Side chain and backbone choices in a minibinder for fluoroacetyl-CoA thioesterase

An exposed β-strand poses an awkward chemical problem: its backbone polar groups are already content in water, so a binder has to replace those hydrogen bonds with well-aligned ones while accommodating the side chains around them. This site on a Clostridium fluoroacetyl-CoA thioesterase combined such a strand with hydrophobic patches and charged residues. All structures here were computed, and each effect on binding was a call based on how a model rated the interface, with nothing measured.

Target sequence: MELNLKEGTSIIKNLKVTENETAIKMGSGDLEVYATPAMIALMENAAKDIASPELPAGFTTVGIEMNVKHIKSSPVGANIECKAILTKVENKKLFFDVEASDDHGTIGKGFHIRYIVNSKDFMARTKDS

Starting binder, 63 residues: SAYLKALSEFDPDDVTVKWKPDADFDDEDDISMTATVILTGKDKNGNDLTKKVEKVPLAEFNS

Here is the predicted structure of the unmutated complex.
């Protein structure tokens, strides 16, 4: 299987924070601020979207590692920008740098690793577990 | 979830989230369905805090 995944490929995702992405709503805290797990989900989504177009039919990626820091709270209504960059391809492992910012600067950054899997095979293993 | 409960103890302005699979991800078909999460940062009083949450299903992280 040959893949056309090029190191240095990047994507930008934008999101406006609503009540549904807050720490209090998601249960990761008591404050009405952009939730850490919501920021991580946006980072994962950005990384997934770099890889997905280049995969053969029936294949996807799953997140297998995250290492990110969340350094600044953002309020409801904030504009979040997330950038993901594919930094390394190592067999079935895809390495990404990820960074999110709001209207006032960086709110989180780190790295993420995804693994290429066959969708049917992966789902079969989750049922057998 | 245990992961979200642990995360709620941190100052949202100062938390690092690390997770790795509990089993090897290599060229074989052995894919872990759980991960260990390590959270580091500050609690809401500004004190250093570290939490380890084991056997977290990967479904909690993948969208």
């Amino acid at each position: 299987m040959e893949l056309n995944l090029k190191e240095g490929t990047s994507i930008i995702k934008n999101l406006k924070v609503t009540e549904n992405e807050t720490a209090i709503k998601m249960g990761s805290g008591d404050l009405e601020v952009y939730a850490t797990p919501a920021m991580i989900a946006l980072m994962e989504n950005a990384a997934k979207d770099i890889a997905s177009p280049e995969l053969p039919a029936g294949f996807t990626t799953v997140g297998i590692e995250m290492n990110v820091k969340h350094i600044k709270s953002s309020p409801v209504g904030a504009n979040i920008e997330c950038k993901a960059i594919l930094t390394k391809v190592e067999n079935k492992k895809l390495f990404f740098d990820v960074e999110a910012s709001d209207d006032h600067g960086t709110i989180g950054k780190g790295f993420h690793i995804r693994y290429i899997v066959n969708s049917k095979d992966f789902m079969a293993r989750t049922k057998d577990s | 979830s245990a992961y979200l409960k642990a995360l709620s103890e941190f100052d949202p302005d100062d938390v690092t989230v690390k997770w790795k699979p509990d089993a090897d991800f290599d060229d074989e078909d052995d894919i872990s369905m759980t991960a260990t999460v390590i959270l580091t940062g500050k609690d809401k009083n500004g004190n250093d805090l570290t939490k380890k949450v084991e056997k977290v299903p990967l479904a909690e992280f993948n969208s």

In the starting model, binder V15, V17 and W19 paired backbone to backbone with target H70, V68 and M66. The binder's first helix lay against target S28, T36 and P37, while its loop residues F25 and M33 reached target I64/Y115 and F122/T126, respectively. A script chose the mutations, all in the binder. Each variant was built on and compared with the parent sequence, meaning the best design up to that point.

1. With P21→A and F25→P, predicted binding improved. Binder P21 had only rested against target I64, whereas A21 added a backbone hydrogen bond to it, plausibly because alanine has the amide NH that proline lacks. P25 kept the phenylalanine's contacts with target I64 and Y115 and added a hydrogen bond from its backbone to Y115. Nearby, binder I31 reached target I64 and binder D29 bonded to target R125, while binder P12 left target V33. Neither mutation was tested alone, so the credit belonged to the pair, and both entered the parent sequence.

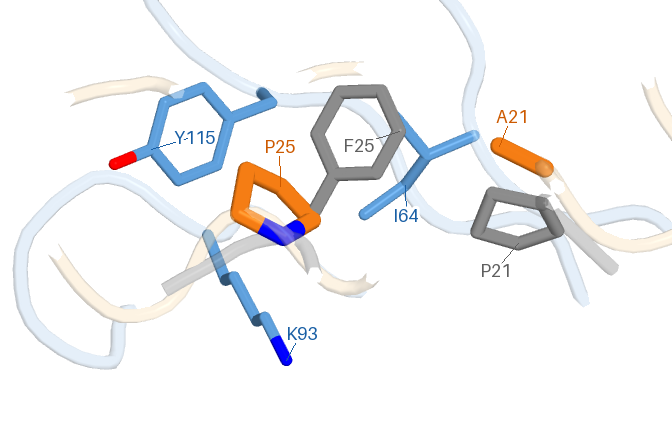
P21→A and F25→P with target I64, K93 and Y115, showing old side chains in gray, new ones in orange and target residues in blue. These views use one predicted model apiece and draw its polar contacts as dashes; the discussion ignores those that don't recur across predictions.

2. K18→M left the design an equally good binder in the prediction. Methionine lay against target N67 just as lysine had, which suggested that this contact did not need a positive charge. The parent kept K18.

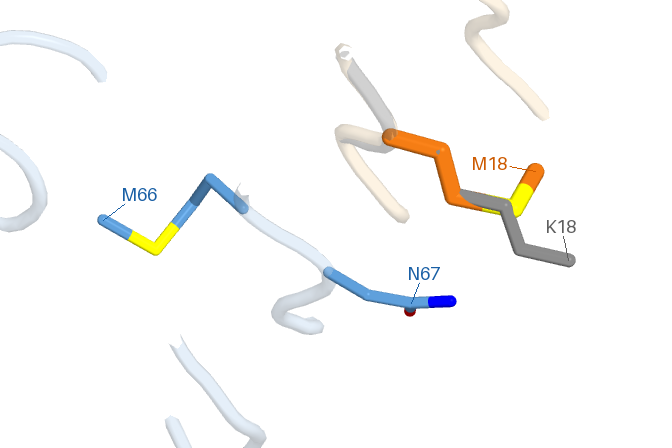
K18→M with target M66 and N67.

3. Judged against the parent sequence, M33→L conferred no predicted change in binding. Leucine retained target F122 and T126 and exchanged S129 for R125, while binder D29 lost its bond to R125. One medium-sized hydrophobe apparently served as well as another, and M33 stayed.

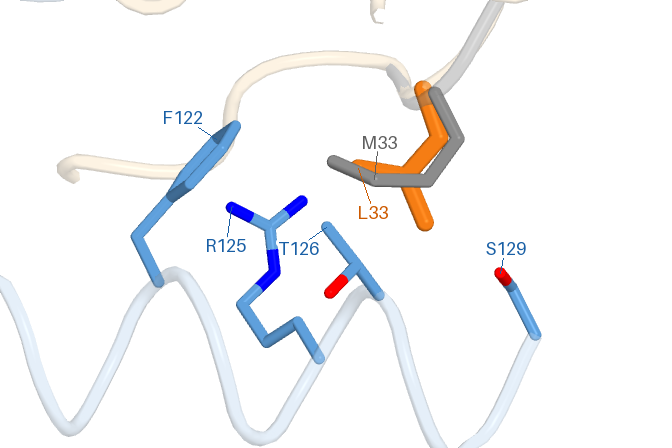
M33→L with target F122, R125, T126 and S129.

4. The I31→W variant showed unchanged binding in the model. Isoleucine had nestled against target I64, Y115 and F122, but the much larger indole lay against target R125 instead. Binder D26 gained a hydrogen bond to target Y115, and binder D29 lost its own to R125. The loop seemed to have traded contacts without profit, and the mutation was dropped.

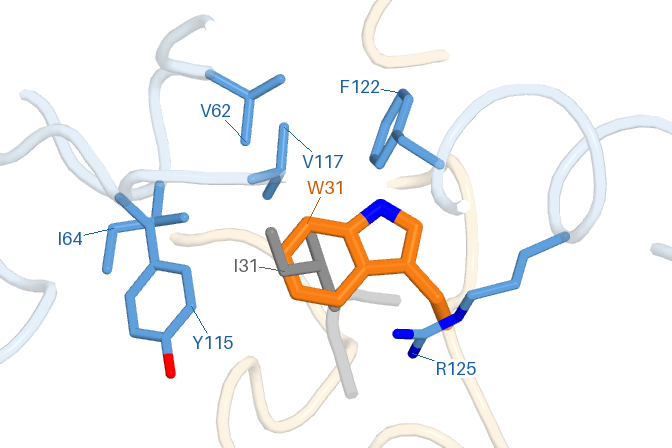
I31→W with target V62, I64, Y115, V117, F122 and R125.

5. Versus the parent sequence, K18→R was predicted to bind equally well. Arginine preserved the charge and the contact with target N67, but its guanidinium group found no additional partner. Lysine was retained.

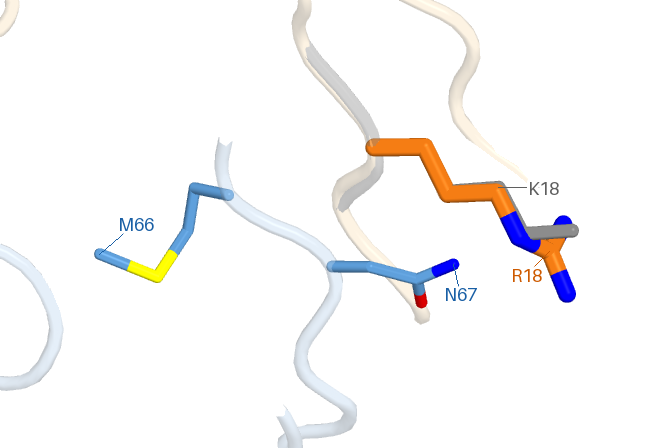
K18→R with target M66 and N67.

6. For K18→Y, the computed outcome was flat. Tyrosine kept lysine's contact with target N67 and also reached target E65, forming a hydrogen bond there. An exposed hydrogen bond often gains little over the bonds to water it replaces, which may explain why the parent sequence was not displaced.

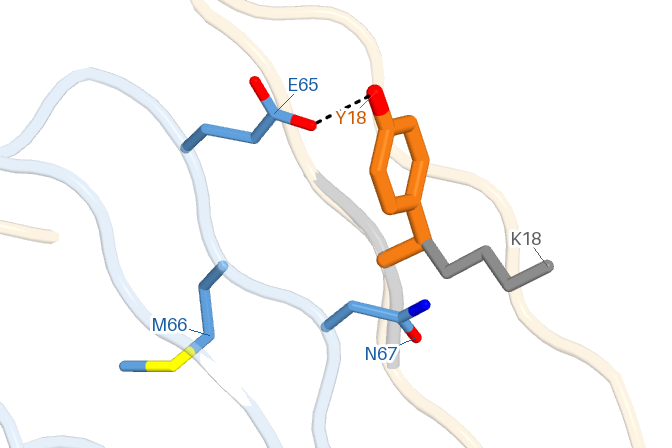
K18→Y with target E65, M66 and N67.

7. With L7→I and I31→L, predicted binding held steady. Binder I7 still met target S28 and P37 but lost T36. Binder L31 left target I64, Y115 and F122 for R125 and D128. Hydrogen bonds to target Y115 and R125 passed from binder P25 and D29 to binder D26 and D30, possibly offsetting the lost packing. Neither mutation was kept.

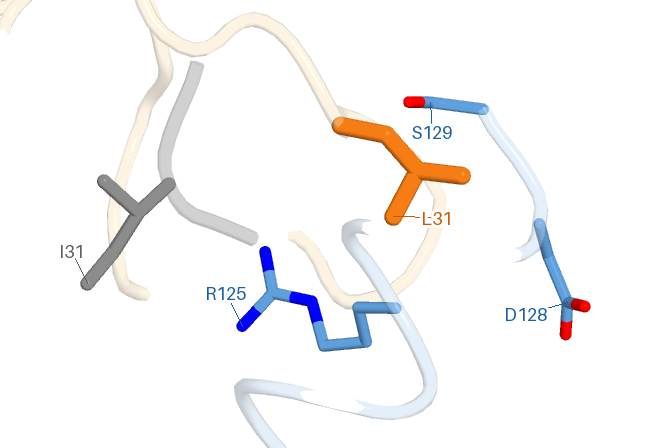
I31→L with target R125, D128 and S129, the old binder laid onto the new pose.

8. P12→T left the binder with about the same expected affinity. Proline had only skimmed the surface around target V33 and S73, whereas threonine settled against V33 and hydrogen bonded to S73. Salt bridges also appeared from binder D30 to target R125 and from binder K44 to target D30. These contacts did not explain the lack of gain, and P12 stayed.

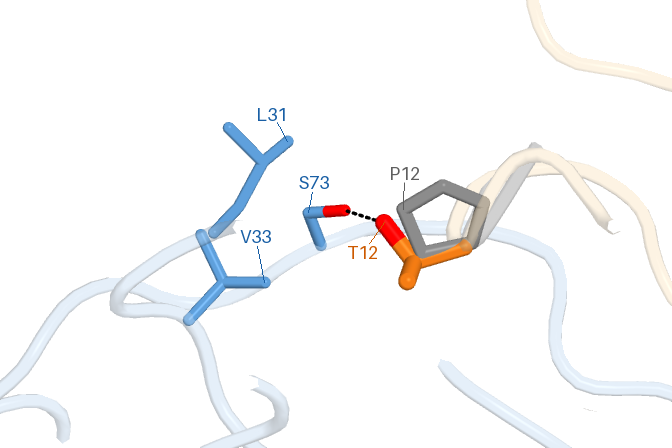
P12→T with target L31, V33 and S73.

9. Relative to the parent sequence, M33→S conferred no change in predicted binding. Methionine had covered target F122, T126 and S129, while the short, polar serine made no lasting contact. A new salt bridge from binder D30 to target R125 may have compensated, but together with the leucine result this suggested that position 33 contributed little. The parent was unchanged.

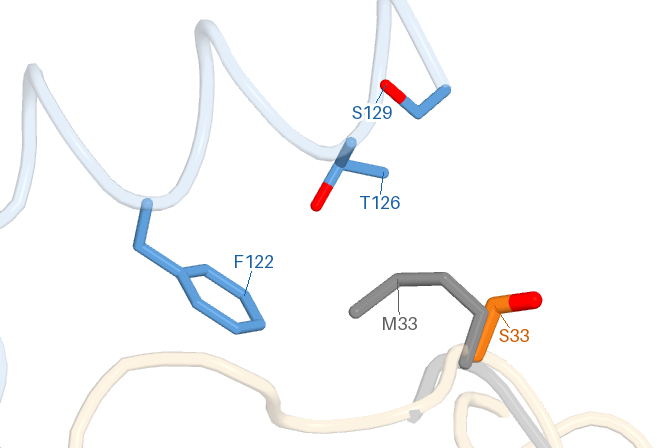
M33→S with target F122, T126 and S129.

10. The F61→L variant showed improved binding in the prediction. Both side chains, in the binder's second helix, merely grazed target E44, so direct contact did not account for it. Binder S63, however, now lay against target A41 and hydrogen bonded through its backbone to E44, and binder D29 reached target K92. The smaller residue may have let the binder's C-terminus settle closer. L61 joined the parent sequence.

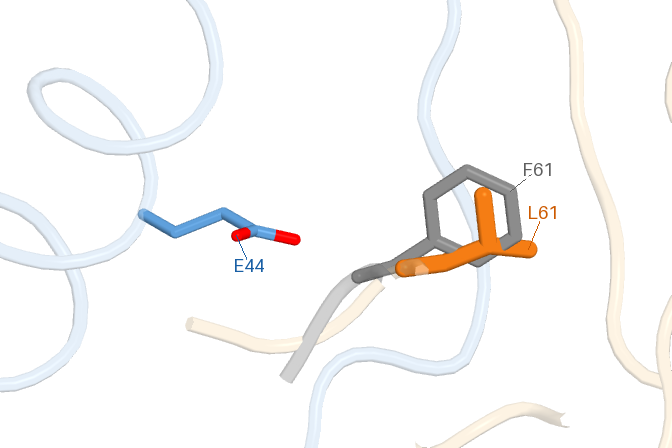
F61→L with target E44.

11. Against this new parent, L4→W was computed to bind equally well. Leucine had made only glancing contacts from the binder's first helix, whereas tryptophan pressed against target M26, S28 and P37. Binder L7 and S8 lost their packing against S28, among other shifts, so the ring may have displaced as much as it added. It was not adopted.

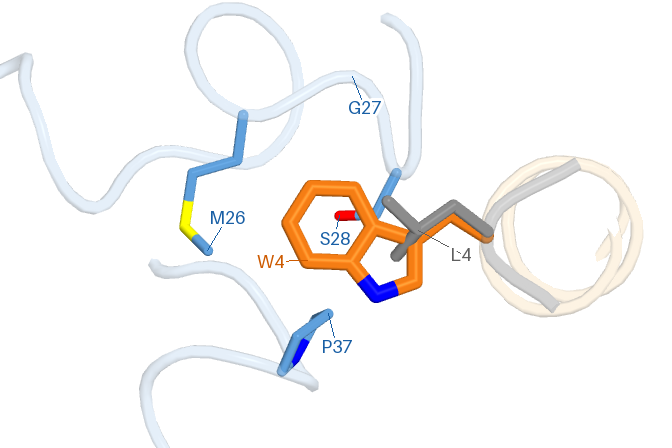
L4→W with target M26, G27, S28 and P37.

12. For L4→F, the computed outcome was again flat. Phenylalanine firmed up leucine's loose contacts with target M26, G27, S28 and P37 without costing its neighbors any. Since both aromatics were neutral, covering this patch more fully seemed to be worth little, and L4 stayed.

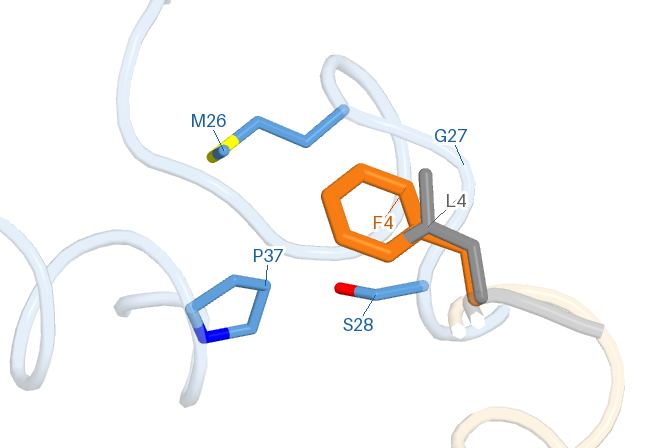
L4→F with target M26, G27, S28 and P37.

13. With Y3→L, modelled binding held steady. Tyrosine had just brushed target P37 and I40, and leucine made no persistent contact. There was probably little to lose at this end of the helix. The parent kept Y3.

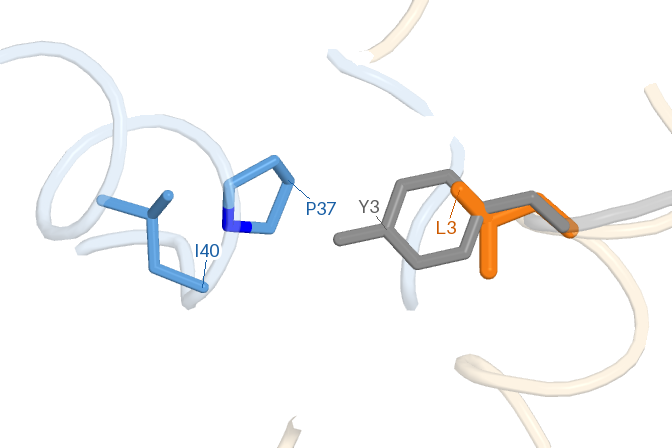
Y3→L with target P37 and I40.

14. S8→A with D24→Q left the design an equally good binder by prediction. Binder A8 preserved both the packing and the backbone hydrogen bond with target S28, neither of which required a hydroxyl. In the binder's loop, Q24 exchanged aspartate's salt bridge to target K93 for a hydrogen bond to the backbone of target I64. The pair was not carried forward.

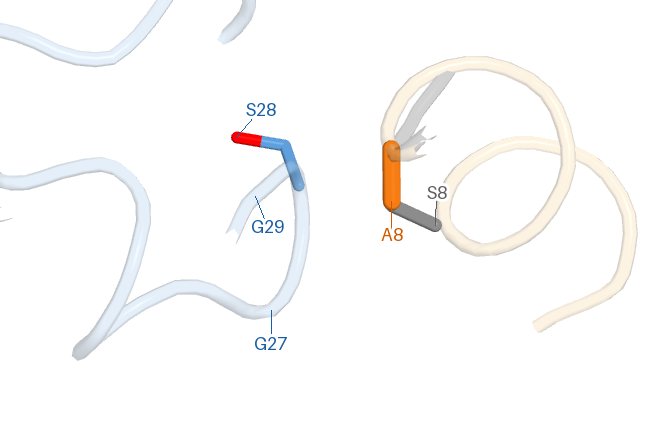
S8→A with target G27, S28 and G29.

15. Judged against the parent sequence, D30→S conferred no predicted change in binding. The binder's salt bridge to target R125 became a hydrogen bond, and its loop gave up contacts with target K92, K93 and Y115. A neutral polar partner appeared sufficient for that arginine, but the parent retained aspartate.

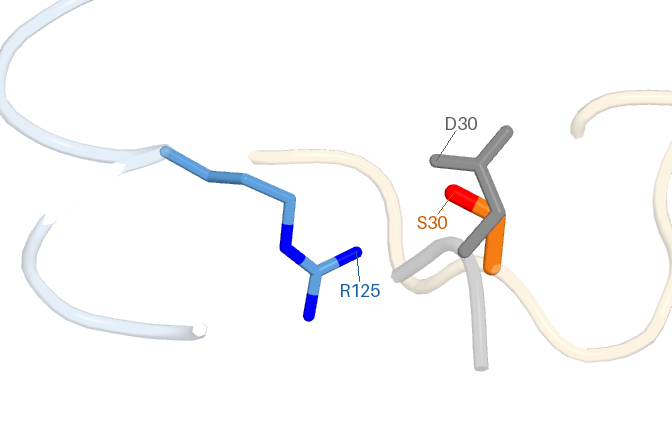
D30→S with target R125.

16. The I31→V variant showed unchanged binding in the model. Isoleucine had contacted target I64 and Y115 and bonded through its backbone to R125, whereas valine only brushed R125. Binder D26 and D30 picked up hydrogen bonds to target Y115 and R125. As with tryptophan and leucine, the loop seemed able to rearrange around the change, and I31 stayed.

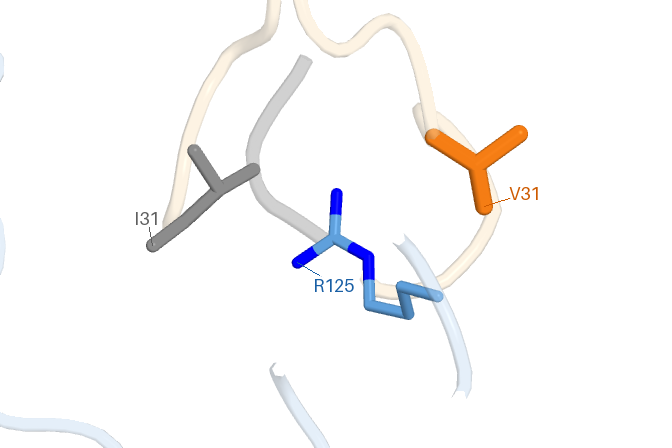
I31→V with target R125, the old binder laid onto the new pose.

17. Versus the parent sequence, D14→E with N62→Q was predicted to bind equally well. Both mutations added a methylene and kept the functional group. Binder E14 remained on the fringe of target H70, and binder Q62 reproduced asparagine's packing and hydrogen bond with the backbone of target G63. Neither was retained.

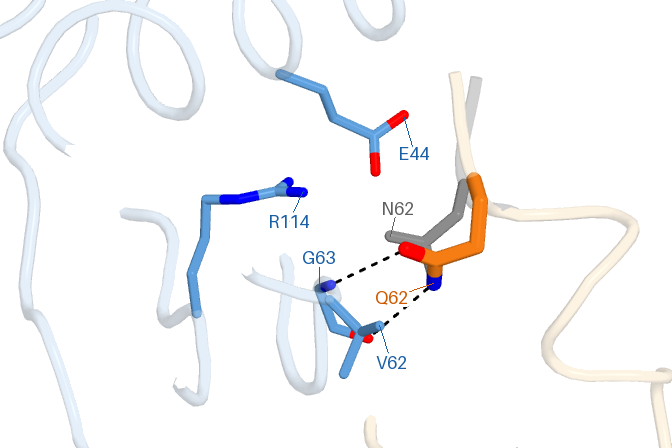
N62→Q with target E44, V62, G63 and R114.

18. For K18→P, the computed outcome was strongly negative for binding. Proline still touched target N67, and although the binder's loop lost salt bridges to target K92 and K93, new hydrogen bonds formed elsewhere. Methionine, arginine and tyrosine had all been tolerated here, so the likely cause was the backbone. Proline lacks an amide NH and restricts rotation, which could have strained the binder strand between V17 and W19, both paired with the target. The mutation was rejected.

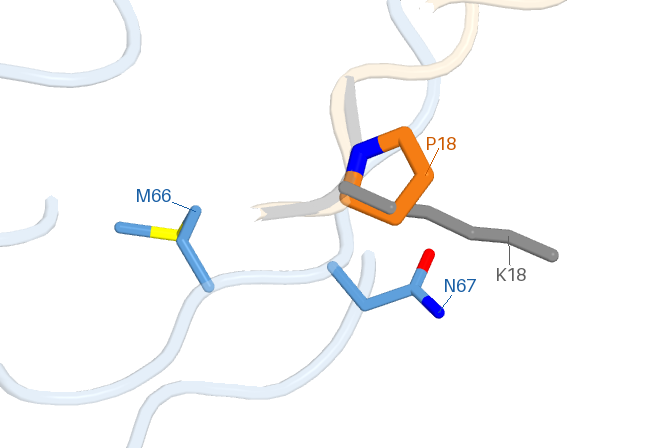
K18→P with target M66 and N67.

19. With S32→R, predicted binding improved. Neither serine nor arginine held any steady contact with the target, so the effect was presumably indirect. Binder P25 gained target V117 and F122, and binder D24 moved against target Y115, while salt bridges from binder D24 and D29 to target K93 and K92 disappeared. A positive charge may have reshaped this very acidic binder loop in favor of hydrophobic packing. R32 was kept.

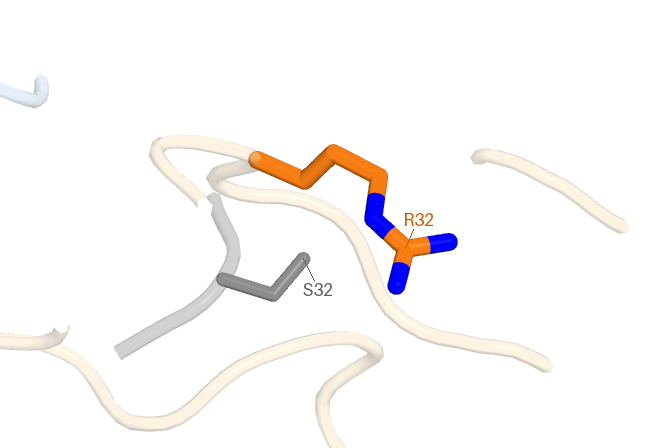
S32→R, with no target residue close enough to be drawn.

That variant was the best overall. It carried P21→A, F25→P, S32→R and F61→L, had a confidently modelled interface, and was predicted to bind far better than the starting design.

Final binder: SAYLKALSEFDPDDVTVKWKADADPDDEDDIRMTATVILTGKDKNGNDLTKKVEKVPLAELNS

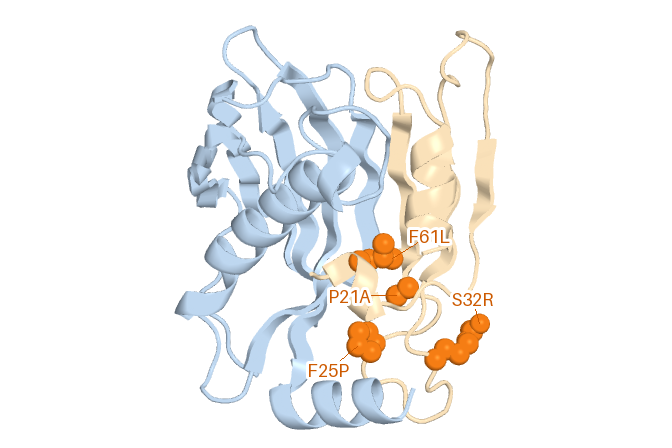
The final complex, with the target in pale blue, the binder in pale orange and side chains that differ from the start as orange spheres.

For this target, the predictions favored a regular binder strand, with V15, V17, W19 and A21 pairing with target H70, V68, M66 and I64. Hydrophobic V17 covered target I40 and aromatic W19 lay across target G63 to M66, although neither was varied. Position 21 appeared to suit a residue with a free NH. Position 18 accepted charged, aliphatic and aromatic side chains, with proline the one to avoid.

Beyond the strand, the favored design seated compact, nonpolar P25 against target V62, I64, Y115, V117 and F122, with polar loop groups meeting target K92, Y115 and R125. Binder L7 and S8 held the patch around target S28, and binder D13 and N62 hydrogen bonded to target S73 and G63. The predictions also preferred leucine at binder position 61 and arginine at 32, probably for how they positioned their neighbors. They gave no reason to add bulk at binder positions 4 or 31, or to chase extra exposed hydrogen bonds at 12 or 18.